# Shaping a minibinder for ribosomal protein uL23

Our target is large ribosomal subunit protein uL23 from Alkaliphilus metalliredigens.

Target sequence: MTNPHDIIIKPVVTENSMMEMAEKKYTFVVAKKANKIEIKKAVEKIFDVKVEKVNTMNMIGKMKRMGKHIGRRSNWKKAVVTLTDGSKGIEFFEGM

Starting binder sequence: PPPLTLDELMAFYREFTEVMEAVLAGRPPASPRFLDYHRRFRANVRRDPRGWARLFRRMRRQQ

Predicted structure:
């Protein structure tokens, strides 16, 4: 049983991901084991939008200094979700 | 629509994360300026992507 909010963890906000929003593409950190179908359904339910496709990538955690020690952040999964041309973007806040 | 100033972009960047996190948590977003910034951002990124890239990099240097 999968709660959509257990699948979609947080937004990815970078220069590139913000530029992609102009093309109705939104980038999220998603559950490592989530598949594209689960991600699509979760985004559609959470944001009340229609998803055309989902692209996923497995990302390697970066090495980072942690005080005196070097550690590696956890690996994570990125999903780029493309909405259909007929869907409202995540601008749906404006309609509320 | 006019492009975002550096200060407005910094606010938009912060508020975008907060708005998305609120929606993911099932809370109504509370960001009165976000809709204005988002609209202006979209229009201007399409019109001038090089200007956007320069502005974004200036923002990162301030942080």

Every structure and every effect on binding that we discuss comes from computation, with no experiment behind it.

## Helices 2 and 3, facing target residues E15 to E23

We begin with F56L, in the binder's third helix. If this change goes ahead, the starting design is predicted to be matched as a binder. The start has no reliable placement on the target, so we have no old contacts to compare. The new leucine lies against target E15, M18 and M19, but that brings no advantage, and the start remains our working design.

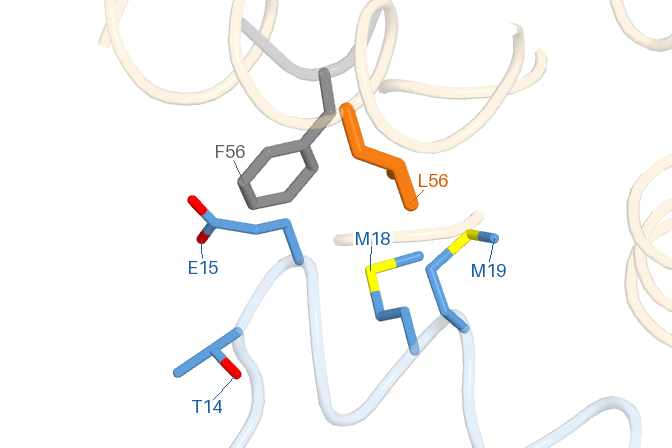
F56L beside target T14, E15, M18 and M19, with the old side chain in gray, the new one in orange and target residues in blue. Only one of the repeated predictions is pictured each time, with dashes for its possible hydrogen bonds; only those that persist from model to model count as bonds in the text.

Next comes R46F, in helix 2. Computationally, the binder carrying it binds comparably to the working design. The phenylalanine rests on target A22 and E23, though trading a charge for an aromatic ring here seems to do little for the complex as a whole. We keep R46.

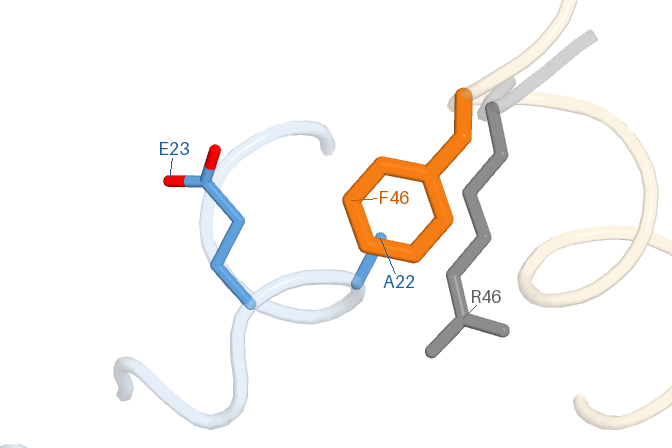
R46F beside target A22 and E23.

One turn back along that helix, R42H appears inconsequential for predicted binding. The histidine, shorter than arginine and mostly uncharged, sits against target M21 and A22. Evidently a side chain can touch the target without improving the design, and we stay with the starting sequence.

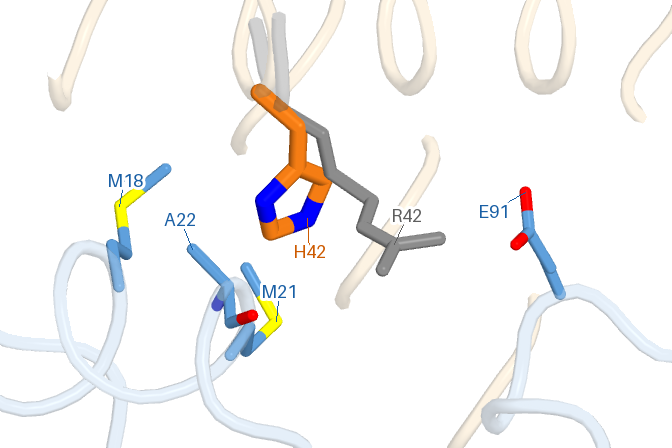
R42H with target M18, M21, A22 and E91.

Now take A53R, in helix 3. Were the binder to adopt it, we would expect an improvement in binding. With alanine, the binder has no well-defined position. Arginine reaches along target E15 and M19 and forms a salt bridge with E15. Both parts of the side chain probably help, the hydrocarbon stem suiting the methionine and the positive tip suiting the glutamate. A53R enters the working design.

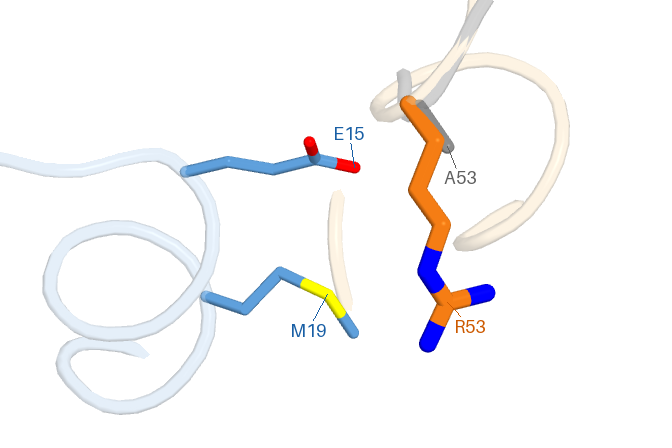
A53R with target E15 and M19.

## The contact faces of helices 1 and 3

With V23A introduced in helix 1, the modelled affinity holds steady. Valine touches target F47 and F93, while the smaller alanine reaches only F47. That suggests the contact with F93 is dispensable from this position. There is no gain either, so V23 stays.

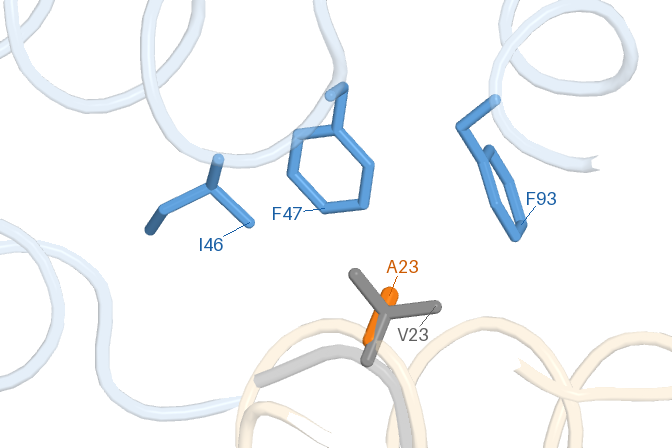
V23A near target I46, F47 and F93.

Back in helix 3, the R57H variant is no gain and no loss in predicted binding. Arginine makes a salt bridge with target E15, which histidine only grazes, and binder W52 and R53 also stop packing against that glutamate. Why so little effect? Perhaps because R53 already supplies a charged partner for E15. We leave R57 in place.

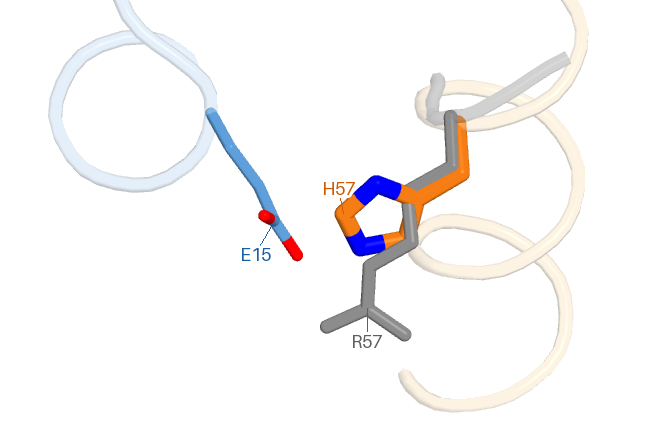
R57H next to target E15.

Our next step is F16R, in the middle of helix 1. If we make this change, the working design is expected to be the better binder of the two. Phenylalanine lies against target V13 and M21, and with arginine the binder can no longer be placed with confidence. The likely trouble is that a charge must shed water to sit on these nonpolar side chains and gets little in return. F16 stays.

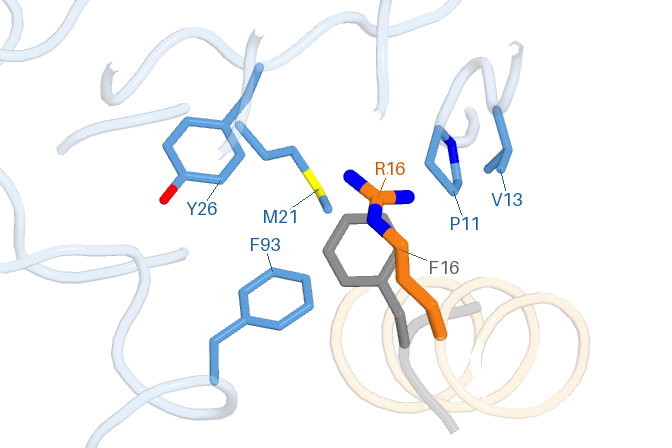
F16R among target P11, V13, M21, Y26 and F93.

Now L24R, at the end of the same helix. In the calculation, this variant binds less favorably than the working design. Leucine nestles among target I8, K10, I46 and F47, and its backbone hydrogen-bonds to target H5. The arginine variant has no dependable binding arrangement. A largely hydrophobic pocket with a lysine alongside is plausibly a poor home for a positive charge, and we discard the change.

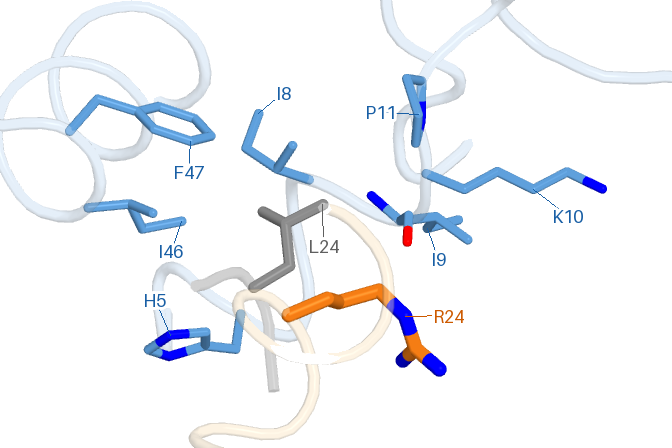
L24R among target H5, I8, K10, I46 and F47.

Returning to helix 3, R53Y appears detrimental to predicted binding. We give up arginine's packing on target E15 and M19, along with its salt bridge, and the binder's placement becomes uncertain. Alanine is small and tyrosine is large, yet neither does as well as arginine. I read that as a preference for a positive charge on a long, flexible side chain. We retain R53.

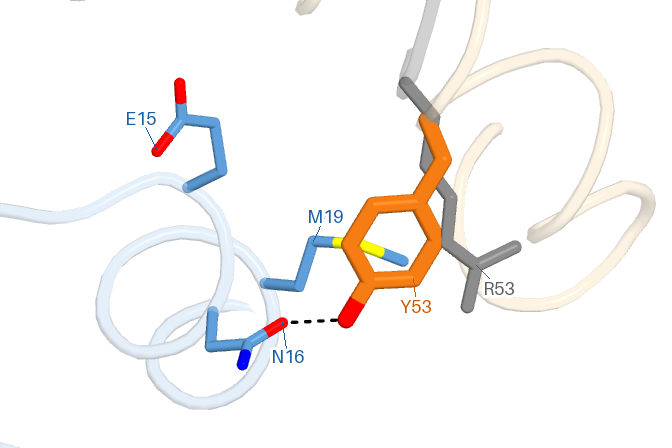
R53Y with target E15, N16 and M19.

Next door is W52M. Were the binder to take this on, the predicted result would be a large improvement in binding. Tryptophan spreads across target E15, M18 and M19, whereas methionine touches only M19.

That sounds like a loss, so consider the neighbors. Binder F41 and F56 now both reach target M19, and binder R60 gains a salt bridge with E15, although R53 no longer packs against that glutamate. The rigid tryptophan may have been holding the surfaces apart, with the slimmer, more flexible methionine letting them settle together. We carry W52M forward alongside A53R.

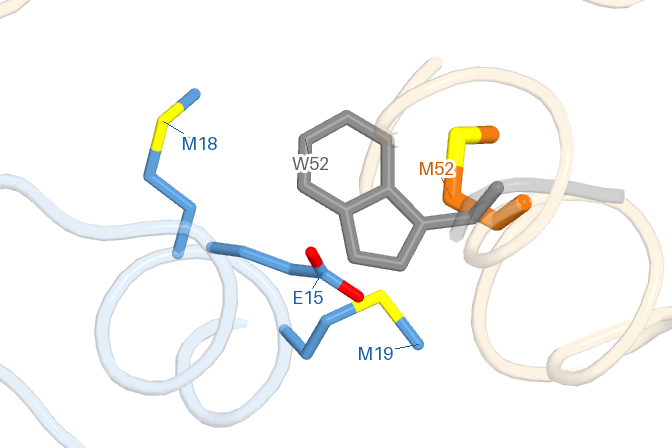
W52M with target E15, M18 and M19.

## The contact faces of helices 1 and 2

With R42W introduced in helix 2, the computed affinity falls sharply. Arginine lies over target M21 and A22 and hydrogen-bonds to the M21 backbone. Tryptophan still touches M21, but it loses that bond and leans onto target K24, Y26 and G89. Meanwhile, binder F41 comes off target M19, and binder R46 loses its hydrogen bond to the backbone of target A22. Since the smaller histidine is tolerated in the starting design, I suspect the bulky ring is displacing this stretch of helix. We keep R42.

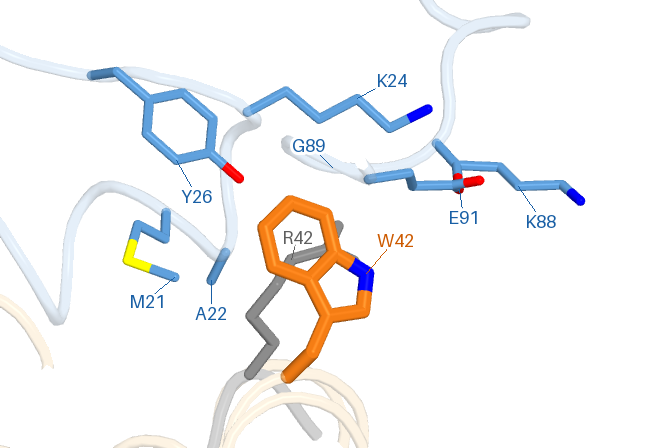
R42W among target M21, A22, K24, Y26 and G89.

The L24I variant is a keeper, predicted to bind the target better. At this end of helix 1, isoleucine preserves the backbone hydrogen bond to target H5 and the packing on I8, K10 and F47. It lets go of target I46 and picks up I9, P11 and F28, while binder M20 loses touch with target F93.

Leucine and isoleucine are the same size and differ in where they branch. Taken with the arginine result, this suggests a pocket that wants a nonpolar residue and also cares about its shape. I24 joins the working design.

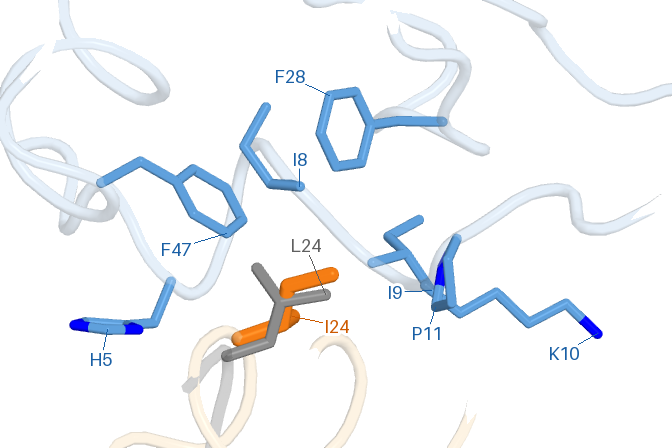
L24I among target H5, I8, I9, K10, P11, F28 and F47.

We revisit the middle of helix 1 with F16L. If it goes ahead, the variant is predicted to equal the working design as a binder. Phenylalanine contacts target V13, M21 and Y26, and leucine exchanges Y26 for M18. Binder Y13 also loses its hydrogen bond to the backbone of target V13. With leucine tolerated and arginine not, hydrophobic character seems to matter more here than an aromatic ring. F16 remains.

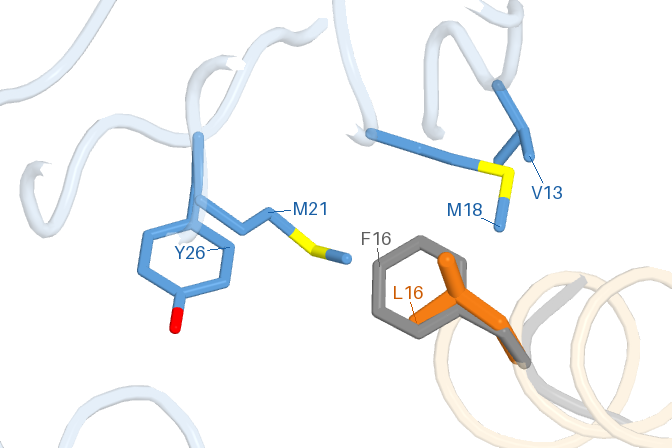
F16L with target V13, M18, M21 and Y26.

Now F41V, in helix 2. Computationally, this binder compares very unfavorably with the working design. Phenylalanine spans target M18, M19 and M21, while valine only brushes M18 and M21. Helix 1 is affected too: binder Y13 loses its hydrogen bond to target V13 and its contact with M18, and binder V23 separates from target F92. Methionines pack well around aromatic rings, and valine is probably too short to fill the same space. We hold on to F41.

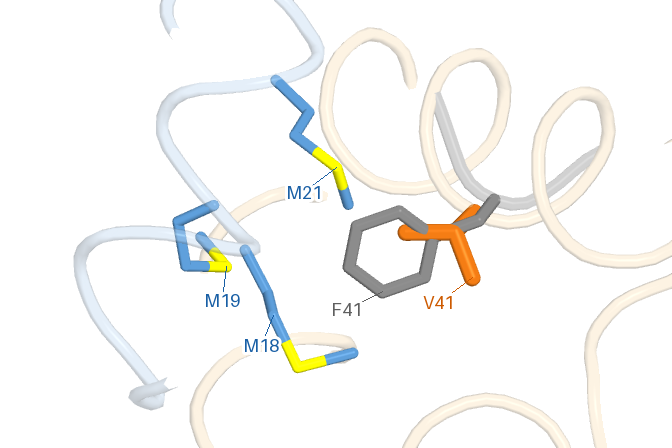
F41V with target M18, M19 and M21.

Near the beginning of helix 2, F34I appears beneficial to modelled binding. Phenylalanine touches target F93 and M96, and isoleucine keeps only F93. But binder F16 and H38 now reach F93 as well, even as binder Y13 gives up its hydrogen bond to target V13. As at position 52, a smaller side chain seems to let other residues move in. We take F34I into the working design.

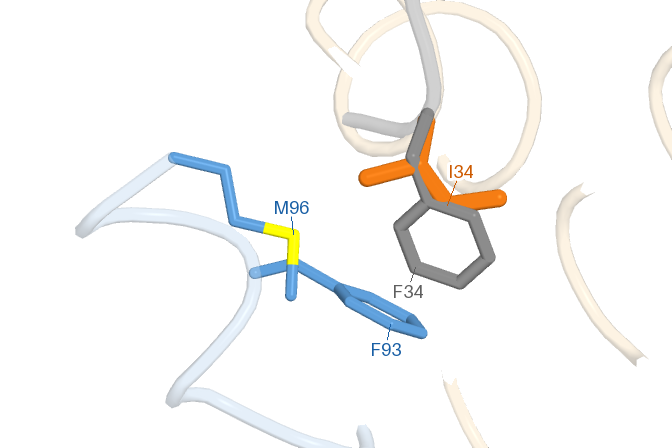
F34I beside target F93 and M96.

Further along helix 2, consider R42L. Were the binder to accept it, we would expect essentially no change in binding. In the working design, arginine hydrogen-bonds to the backbones of target M21 and K88, but it also sits near the positive charge of target K24. Leucine keeps the packing on M21 and A22 and has neither the bonds nor the repulsion. Binder H38 also loses a hydrogen bond to target Y26, and binder F41 slips off M19.

Relief of the repulsion may offset those losses. Notice that histidine and leucine both keep the contact with target A22, which tryptophan abandons. We continue with R42.

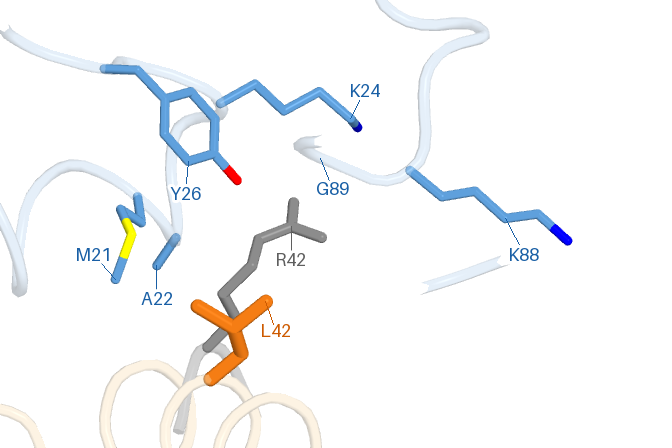
R42L among target M21, A22, K24, Y26 and K88.

## The edges of the interface

With S31P introduced in the loop between helices 1 and 2, the predicted affinity drops steeply. Neither serine nor proline makes a lasting contact with the target, so direct contacts do not explain this. Elsewhere, binder P32 gains target F93 and binder R42 forms a salt bridge with target E91. However, binder F16 loses target Y26 and F93, and binder V19 loses target M96. Proline restricts the backbone, and it may reshape the loop enough to misalign helix 1. S31 stays.

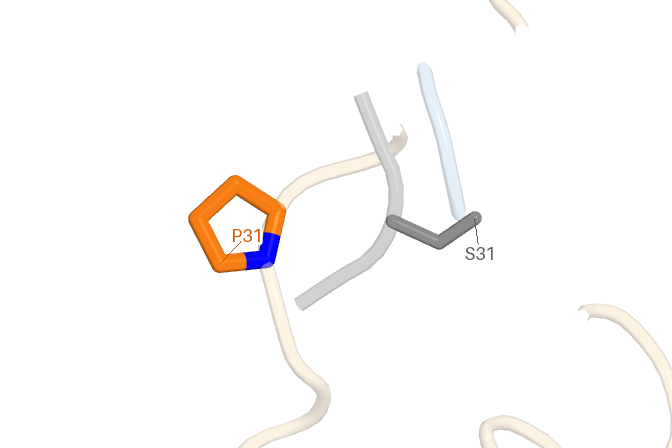
S31P in the binder, with no target residue close enough to be drawn.

The L9E variant, early in helix 1, is one to drop, with far weaker binding predicted. Leucine only skims target M18, and glutamate has no persistent partner on the target. Binder R42 also loses its hydrogen bond to the backbone of target K88, but these differences hardly account for so large an effect. One possibility is that leucine helps hold the binder's own helices together, a job for which a charged side chain is poorly suited. We keep L9.

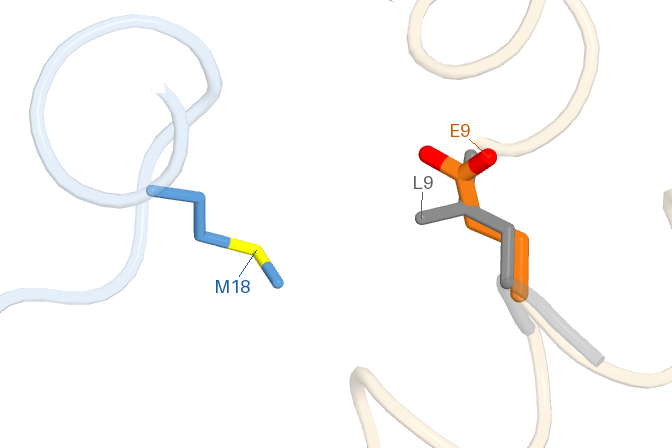
L9E near target M18.

## What this target wants from a binder

The best design overall carries L24I, F34I, W52M and A53R. It is predicted to bind far better than the start, and its interface is modelled with confidence.

Final binder sequence: PPPLTLDELMAFYREFTEVMEAVIAGRPPASPRILDYHRRFRANVRRDPRGMRRLFRRMRRQQ

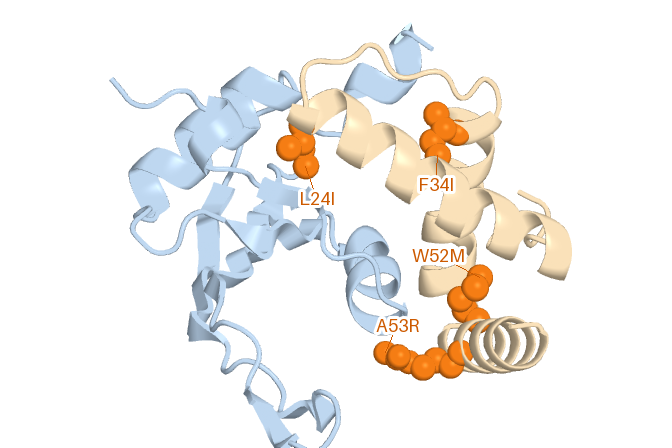
The whole final complex, with the target in pale blue, the binder in pale orange and the side chains that differ from the start as orange spheres.

The predictions favor a broad hydrophobic face with well-fitted side chains. On binder helix 1, that means isoleucine at 24, against target I8, K10, F28 and F47, with binder M20 and V23 alongside. Position 16 needs a sizeable nonpolar residue, phenylalanine or leucine, over target V13 and M21.

On helix 2, they favor phenylalanine at 41, across target M18, M19 and M21, and isoleucine at 34, against target F93. Position 42 accepts arginine or leucine lying over target M21 and A22. On helix 3, they favor a flexible methionine at 52 against target M19, and arginine at 53 to pair with target E15, supported by binder R60.

They argue against arginine at binder positions 16 and 24, glutamate at 9, tryptophan at 42 or 52, and proline at 31. They also discourage shrinking F41 to valine or removing the charge at 53. Above all, judge a side chain together with its neighbors, because at positions 34 and 52 the residue that touches less of the target gives the better predicted binder.